# Designing a minibinder for a Rhodobacterales LprI-like protein

A binder at this site has to cover exposed nonpolar surface while accommodating the charged groups beside it, several of them aspartates that are costly to bury without a partner. The target is a lysozyme inhibitor LprI-like N-terminal domain-containing protein from Rhodobacterales, possibly one domain of it, and the binder has 78 residues. All structures here are computed, and every verdict on binding comes from those models rather than from measurement.

Target sequence: MRGGRIFGIGMALLLAARPAVAQDILYSDDATRACLTAAQDSVAQEACIGASANACMSANDLGGTTMGMGGCLDREYQYWDGLLNAYYQTAIARAKKMDAEVRAYTPEAAVAEQTLREMQRAWIPYRDAACDFERAQWGGGTGGGPAAVGCLMRMTGEQALSLGRFGYGQ

Starting binder: MSAKQLFDLFRGLITGFLRKIIRKGPTKVTEEQARSLYQSFLDSLKKDGIKADDFDFKTFQKELNKYFKEIKERRERR

The predicted pose of the binder on its target:
Amino acid sequence: MRGGRIFGIGMALLLAARPAVAQDILYSDDATRACLTAAQDSVAQEACIGASANACMSANDLGGTTMGMGGCLDREYQYWDGLLNAYYQTAIARAKKMDAEVRAYTPEAAVAEQTLREMQRAWIPYRDAACDFERAQWGGGTGGGPAAVGCLMRMTGEQALSLGRFGYGQ
Amino acid sequence: MSAKQLFDLFRGLITGFLRKIIRKGPTKVTEEQARSLYQSFLDSLKKDGIKADDFDFKTFQKELNKYFKEIKERRERR
Repeated sequence: MRGGRIFGIGMALLLAARPAVAQDILYSDDATRACLTAAQDSVAQEACIGASANACMSANDLGGTTMGMGGCLDREYQYWDGLLNAYYQTAIARAKKMDAEVRAYTPEAAVAEQTLREMQRAWIPYRDAACDFERAQWGGGTGGGPAAVGCLMRMTGEQALSLGRFGYGQ
Repeated sequence: MSAKQLFDLFRGLITGFLRKIIRKGPTKVTEEQARSLYQSFLDSLKKDGIKADDFDFKTFQKELNKYFKEIKERRERR
């Protein structure tokens, strides 16, 4: 039975249309922080890398575009770069303390600060080259930019977590 | 979106290119390189359907040079 088409002239709610202004992308570190809080070992911690970038790409209309993906990935890369810098300073402080203690017994083995600095100095160009290679595998294709940024995010996050584990004295 | 916000969407896509310039020795981005990157930026905006009403080359170059300097300073601190 066809129900009557009782389309009374419904209330024509004239909502004042607000102009659709272009806004910054919606990004937060919260997904990564929550993941890290729940993580119980280093494998679980490393699996958290990308959580905020993925949430960002899902939350924004631009999230499927090259620039939107690049922007979301770059934001989480900046988060890890900030952590890496902070954790590196803590690791240097611990290495100096270790060297002072080791120097009392085995002076020639007091090289924790020196080797930490040498390692980080070697790691930076290695990461950059690895991510250049990841981009190059796209042969100029549209996915190369986001792949390179994703590589920077992943490798920087891994290094930050590694230095963080050392800096806290485990 | 402001000029800074639009550049921030783009900057990650060119970070590797800027680092190659730094590794090869030059201390700045040339005018020719900046104009090439600006064209790539405009092409990306068009392809992605993003409006950029007030983002001329001079404004782009200012943001680009600021970011390039920031990358150089980060590497020197480490």

Each candidate alters the binder and is compared with the current lead, initially the starting design.

Candidate 1 changes methionine 1 to leucine and leucine 9 to glutamate. Met1 only grazes target Ala22, Gln23 and Asp24, while Leu9, in the first helix, rests against target Ile25 and Met67. With these changes, predicted affinity falls sharply, and the pair is dropped. The model cannot place the binder reliably. Forcing a carboxylate against nonpolar side chains is the likelier cause, though neither change is tested alone.

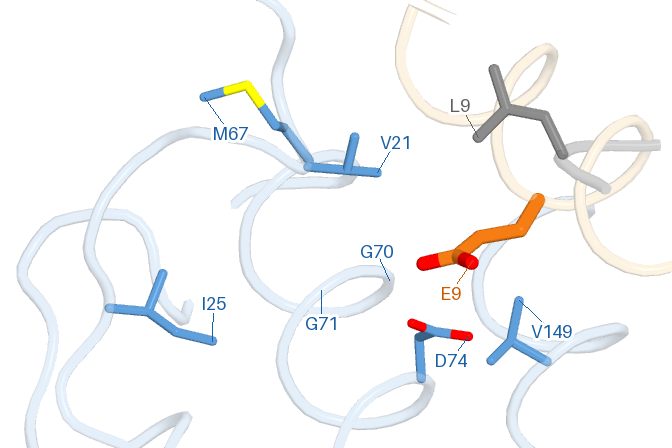
Leucine 9 to glutamate near target Ile25 and Met67, with the old side chain gray, the new one orange and target residues blue. Throughout, dashed lines are the polar contacts of just the one model drawn; the text counts only contacts that most of the models share.

Candidate 2 changes phenylalanine 10 to histidine and arginine 74 to glutamine. Phe10 brushes target Met67, and Arg74, in the third helix, forms a hydrogen bond with target Gln78 and a salt bridge with target Asp81. The variant is expected to fall far short of the current lead in binding and is discarded. No dependable bound structure emerges. Glutamine cannot supply the charge for Asp81, and a more polar ring at 10 may disturb the binder's own packing, so either could be responsible.

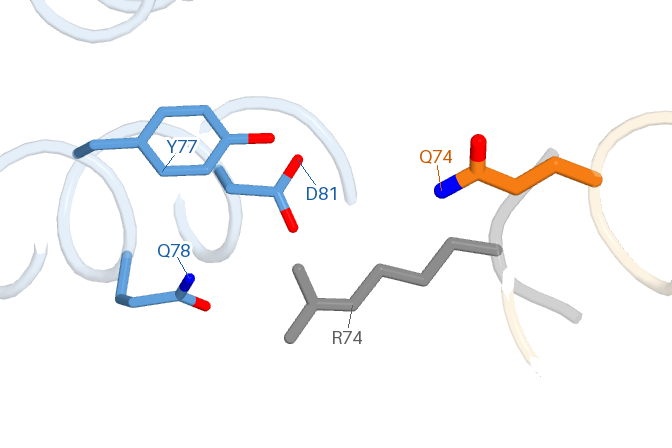
Arginine 74 to glutamine near target Tyr77, Gln78 and Asp81, with the variant laid onto the earlier design's pose.

Candidate 3 changes leucine 13 to lysine and leucine 45 to valine. Leu13, in the first helix, lies against target Met67, Gly145 and Pro146, and its backbone hydrogen-bonds to target Arg135. Leu45, in the second helix, also touches Met67. Per the model, binding moves steeply downward, so the lead stands. Val45 still reaches Met67, but Lys13 keeps only the backbone bond. Elsewhere, binder Asp48 gains a hydrogen bond to target Thr66, and binder Arg75 loses its salt bridge to target Asp128. The lost packing suggests that a charge is poorly suited to the nonpolar patch around position 13.

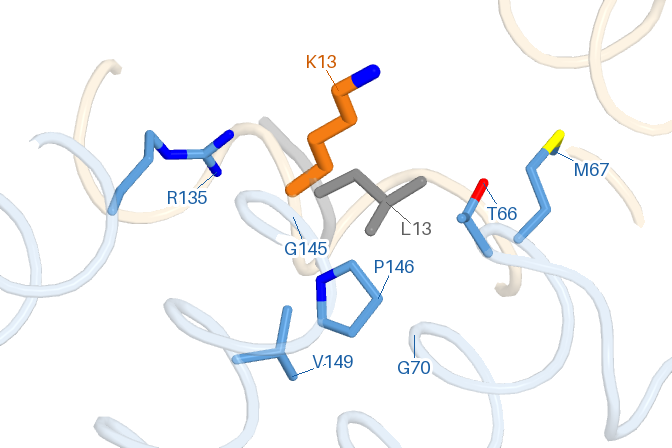
Leucine 13 to lysine near target Met67, Arg135, Gly145 and Pro146.

Candidate 4 changes arginine 78 to glutamine. This terminal arginine forms a salt bridge with target Asp81, hydrogen-bonds to Asn85 and touches Ile124, but also lies close to the target's Arg127. With this change, predicted affinity rises, and the variant becomes the current lead. The binder's new Gln78 only skims target Tyr88 and Ile124. Relief of the repulsion from Arg127 plausibly outweighs the lost polar bonds.

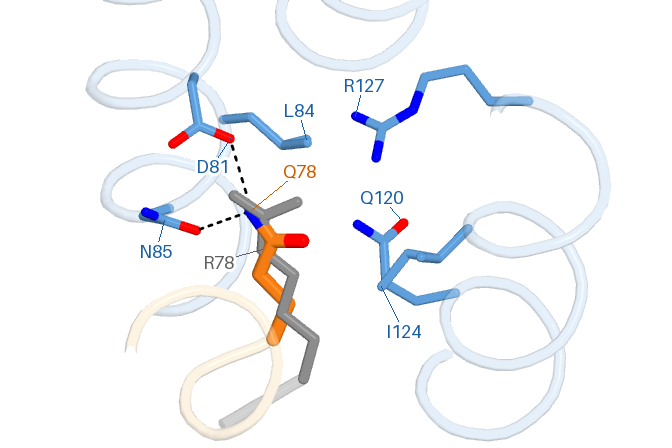
Arginine 78 to glutamine near target Asp81, Asn85, Ile124 and Arg127.

Candidate 5 changes arginine 74 to lysine and arginine 75 to tyrosine. In the current lead, Arg74 hydrogen-bonds to target Gln78 but no longer pairs with Asp81, and Arg75 forms a salt bridge with target Asp128. The variant is expected to surpass the lead in binding, and both changes are carried forward. Lys74 restores a salt bridge to Asp81, Tyr75 has no lasting partner, and binder Lys20 gains a salt bridge to target Asp132. Better placement of positive charge may explain the gain, although the two changes cannot be separated.

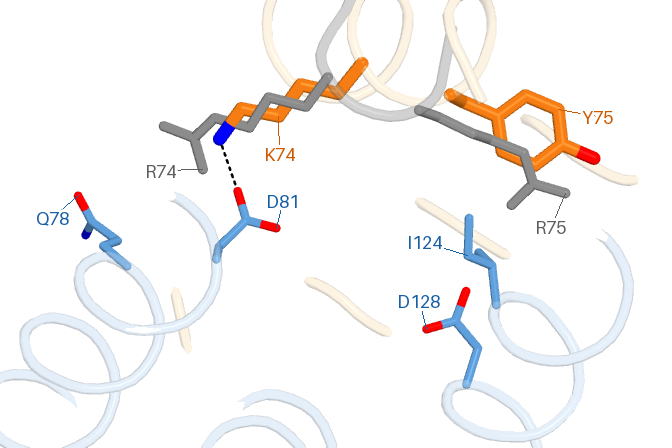
Arginine 74 to lysine and arginine 75 to tyrosine near target Gln78, Asp81 and Asp128.

Candidate 6 changes leucine 13 to phenylalanine and glycine 16 to isoleucine. Leu13 has its contacts with target Met67, Gly145, Pro146 and Arg135, while Gly16, a turn along the helix, scarcely reaches target Asp132. Modelled binding moves upward, making this the current lead. Phe13 keeps the leucine's contacts and extends to target Thr66, Gly70 and Val149, while Ile16 settles against Asp128, Cys131 and Leu152. Binder Phe10 now leans on target Met67, and binder Arg23 gives up its salt bridge to Asp132 and touches Pro125. The larger side chains probably fill vacant space, with the target's glycines letting a flat ring approach closely. The credit belongs to the pair.

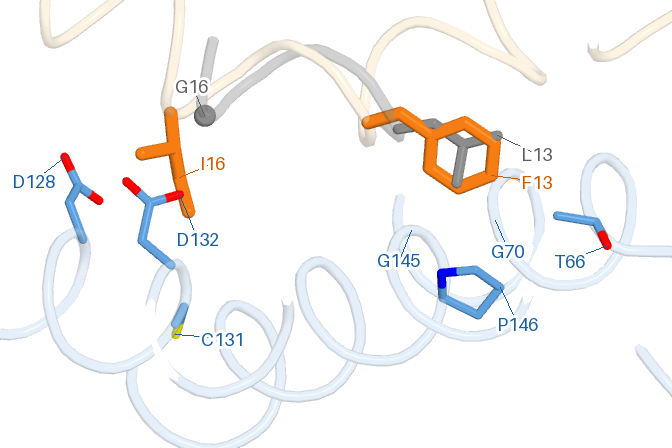
Leucine 13 to phenylalanine and glycine 16 to isoleucine near target Thr66, Gly70, Asp128, Cys131 and Pro146.

Candidate 7 changes lysine 20 to arginine and threonine 27 to lysine. Lys20, in the first helix, pairs with target Asp132, and Thr27 sits in a loop without a regular target partner. Predicted affinity stays about where it was, and neither change is kept. Arg20 makes the same salt bridge and Lys27 stays unengaged, suggesting that either positive side chain serves Asp132.

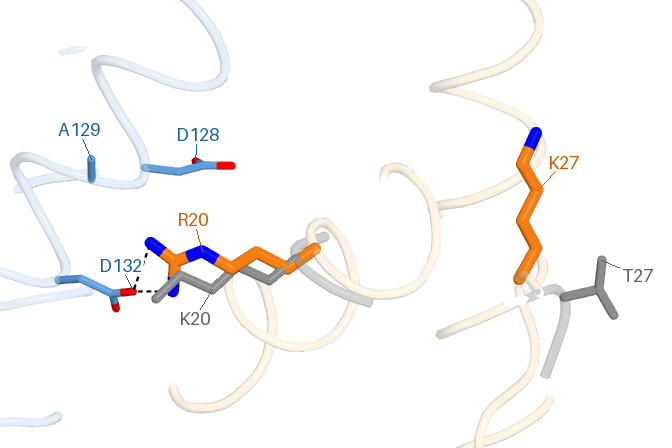
Lysine 20 to arginine and threonine 27 to lysine, with target Asp128, Ala129 and Asp132.

Candidate 8 changes lysine 4 to glutamate and lysine 20 to arginine. Lys4, early in the first helix, has no consistent target contact, and Lys20 pairs with target Asp132. The variant is expected to roughly equal the current lead, which is retained. Arg20 preserves the pairing, and binder Arg11 adds a hydrogen bond to target Gln78. Glu4 remains off the interface, which probably explains why reversing its charge matters little.

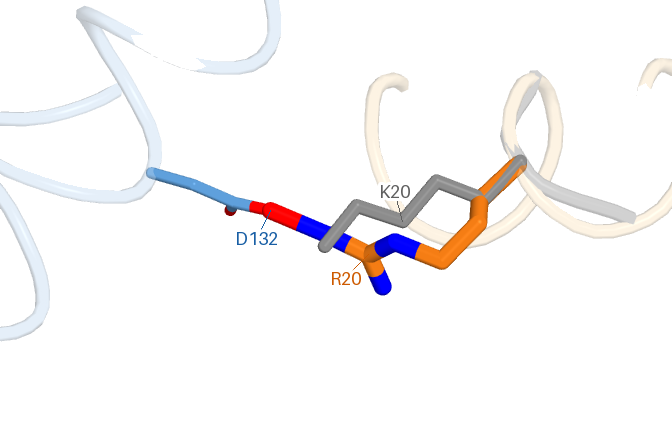
Lysine 20 to arginine beside target Asp132.

Candidate 9 changes phenylalanine 17 to lysine and lysine 20 to arginine. Phe17 has no stable hold on the target, unlike Lys20 with its bridge to Asp132. Computed binding moves neither up nor down appreciably, and the lead stays. Arg20 both pairs with and lies against Asp132, Lys17 finds no partner, and binder Phe10 slips off target Met67. Position 17 appears to contribute little to the interface.

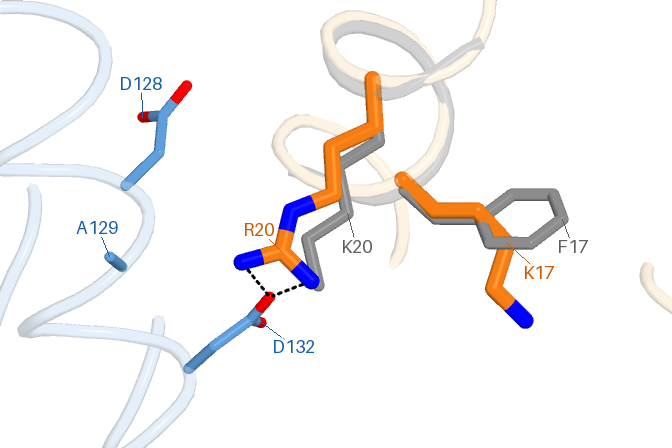
Lysine 20 to arginine and phenylalanine 17 to lysine, with target Asp128, Ala129 and Asp132.

Candidate 10 changes aspartate 8 to glutamate. Asp8, in the first helix, lightly touches target Gly71 and Asp74. Predicted affinity is essentially unchanged, and the change is set aside. Glu8 lies near the like charge of target Asp24, so it seems to trade one acidic neighbor for another.

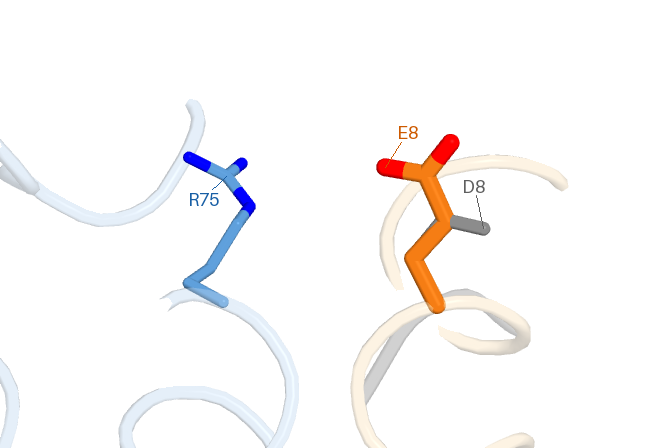
Aspartate 8 to glutamate, with target Arg75.

Candidate 11 changes arginine 11 to phenylalanine and arginine 19 to glutamine, both in the first helix. Arg11 forms a salt bridge with target Asp74. Arg19 hydrogen-bonds to target Tyr77 and pairs closely with Asp128, though it is near the target's Arg127. The variant is expected to bind far more weakly than the current lead and is rejected. The model finds no convincing placement. Removing both charges probably leaves the aspartates poorly compensated, but the share of each arginine is unknown.

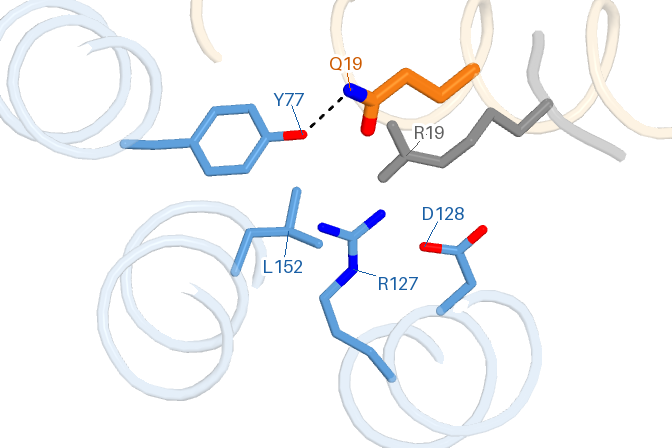
Arginine 19 to glutamine near target Tyr77, Arg127 and Asp128.

Candidate 12 changes lysine 20 to arginine and serine 44 to aspartate. Lys20 pairs with target Asp132, and Ser44, in the second helix, touches target Met67. Per the model, binding holds about level, and the lead is unchanged. Both contacts survive. Position 44 may lie at the rim of the Met67 patch, where a carboxylate can still reach water.

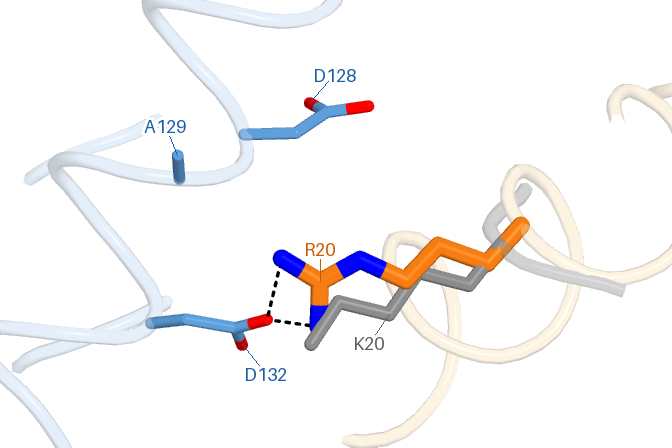
Lysine 20 to arginine near target Asp128, Ala129 and Asp132.

Candidate 13 changes aspartate 8 to glutamate and aspartate 53 to glutamate. Asp8 is in marginal contact with target Gly71 and Asp74, while Asp53, in a loop, has no persistent contact. Predicted affinity remains much the same, so neither is adopted. Glu8 again approaches target Asp24, Glu53 stays free, and binder Phe10 loses touch with target Met67. Both changes preserve charge at peripheral positions, which likely limits their effect.

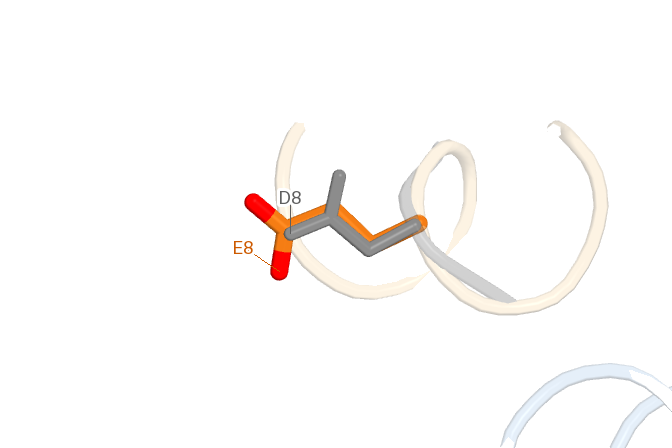
Aspartate 8 to glutamate, with no target residue close enough to be drawn.

Candidate 14 changes isoleucine 16 to threonine and lysine 69 to glutamate. Ile16 rests against target Asp128, Cys131 and Leu152, and Lys69, in the third helix, does not engage the target. The variant is expected to about match the current lead and does not replace it. Thr16 loses Cys131 but keeps the other contacts and hydrogen-bonds to target Asp132, while Glu69 has no partner. The binder's Gln78 gains a hydrogen bond to target Asn85, and its Phe10 leaves Met67. The new polar bonds may offset the reduced packing.

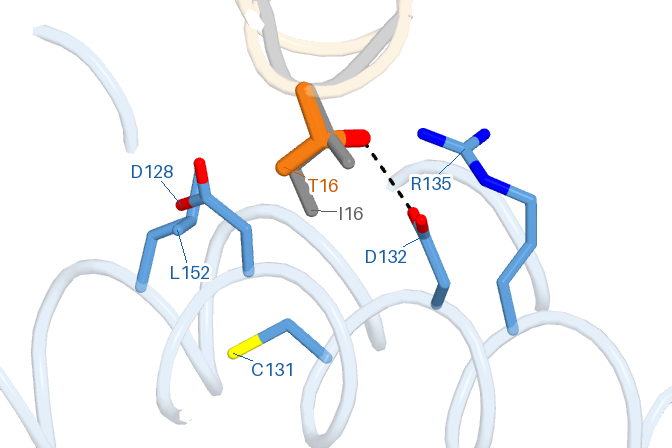
Isoleucine 16 to threonine near target Asp128, Cys131, Asp132 and Leu152.

Candidate 15 changes phenylalanine 13 to isoleucine and isoleucine 16 to proline. Phe13 spans the target patch around Met67 and Pro146, with its backbone bonded to Arg135, and Ile16 touches target Asp128, Cys131 and Leu152. Modelled binding moves far downward, and the pair is dropped. The binder shifts, leaving Ile13 with only target Met67, Gly145 and Pro146, and Pro16 against Ala148, Val149 and Leu152. Some new contacts form, but binder Leu9 loses target Met67 and binder Arg11 loses target Asp74. Proline probably distorts the helix, and the smaller side chain at 13 may add to the cost.

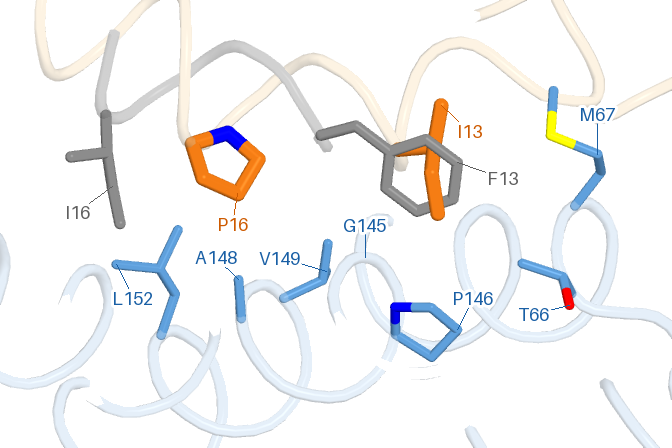
Phenylalanine 13 to isoleucine and isoleucine 16 to proline near target Met67, Pro146, Val149 and Leu152.

The best design overall is candidate 6, which carries Phe13, Ile16, Lys74, Tyr75 and Gln78. It has a confidently modelled interface and is predicted to bind far better than the starting design.

Final binder: MSAKQLFDLFRGFITIFLRKIIRKGPTKVTEEQARSLYQSFLDSLKKDGIKADDFDFKTFQKELNKYFKEIKEKYERQ

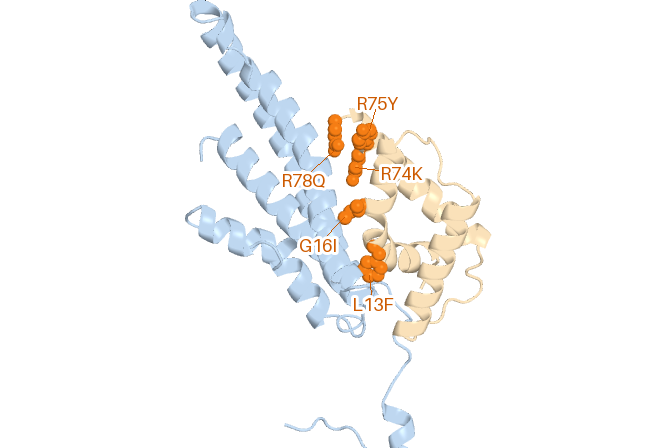
The final complex, with the target pale blue, the binder pale orange and the side chains that differ from the start as orange spheres.

The predictions favor an unbroken first helix that presents nonpolar side chains to the target's Met67 region. Binder position 13 does best in this series as phenylalanine, reaching from Met67 to Pro146 and Val149, and position 16 suits a branched residue, isoleucine or threonine, against Leu152. Binder Leu9, Phe41, Leu45 and Ile50 help enclose Met67, while Asp48 hydrogen-bonds to the target backbone there.

Around that center, the models favor positive charges matched to target aspartates: Arg11 to Asp74, Arg19 and Arg23 to Asp128, lysine or arginine at 20 to Asp132, and Lys74 to Asp81. Binder position 78, near target Arg127, fares better as neutral glutamine, while positions 4, 17, 27, 53 and 69 appear tolerant. The changes to avoid, all inferred from paired substitutions, are a charge at 9 or 13, proline at 16, loss of both arginines at 11 and 19, and a polar ring at 10 together with a neutral residue at 74.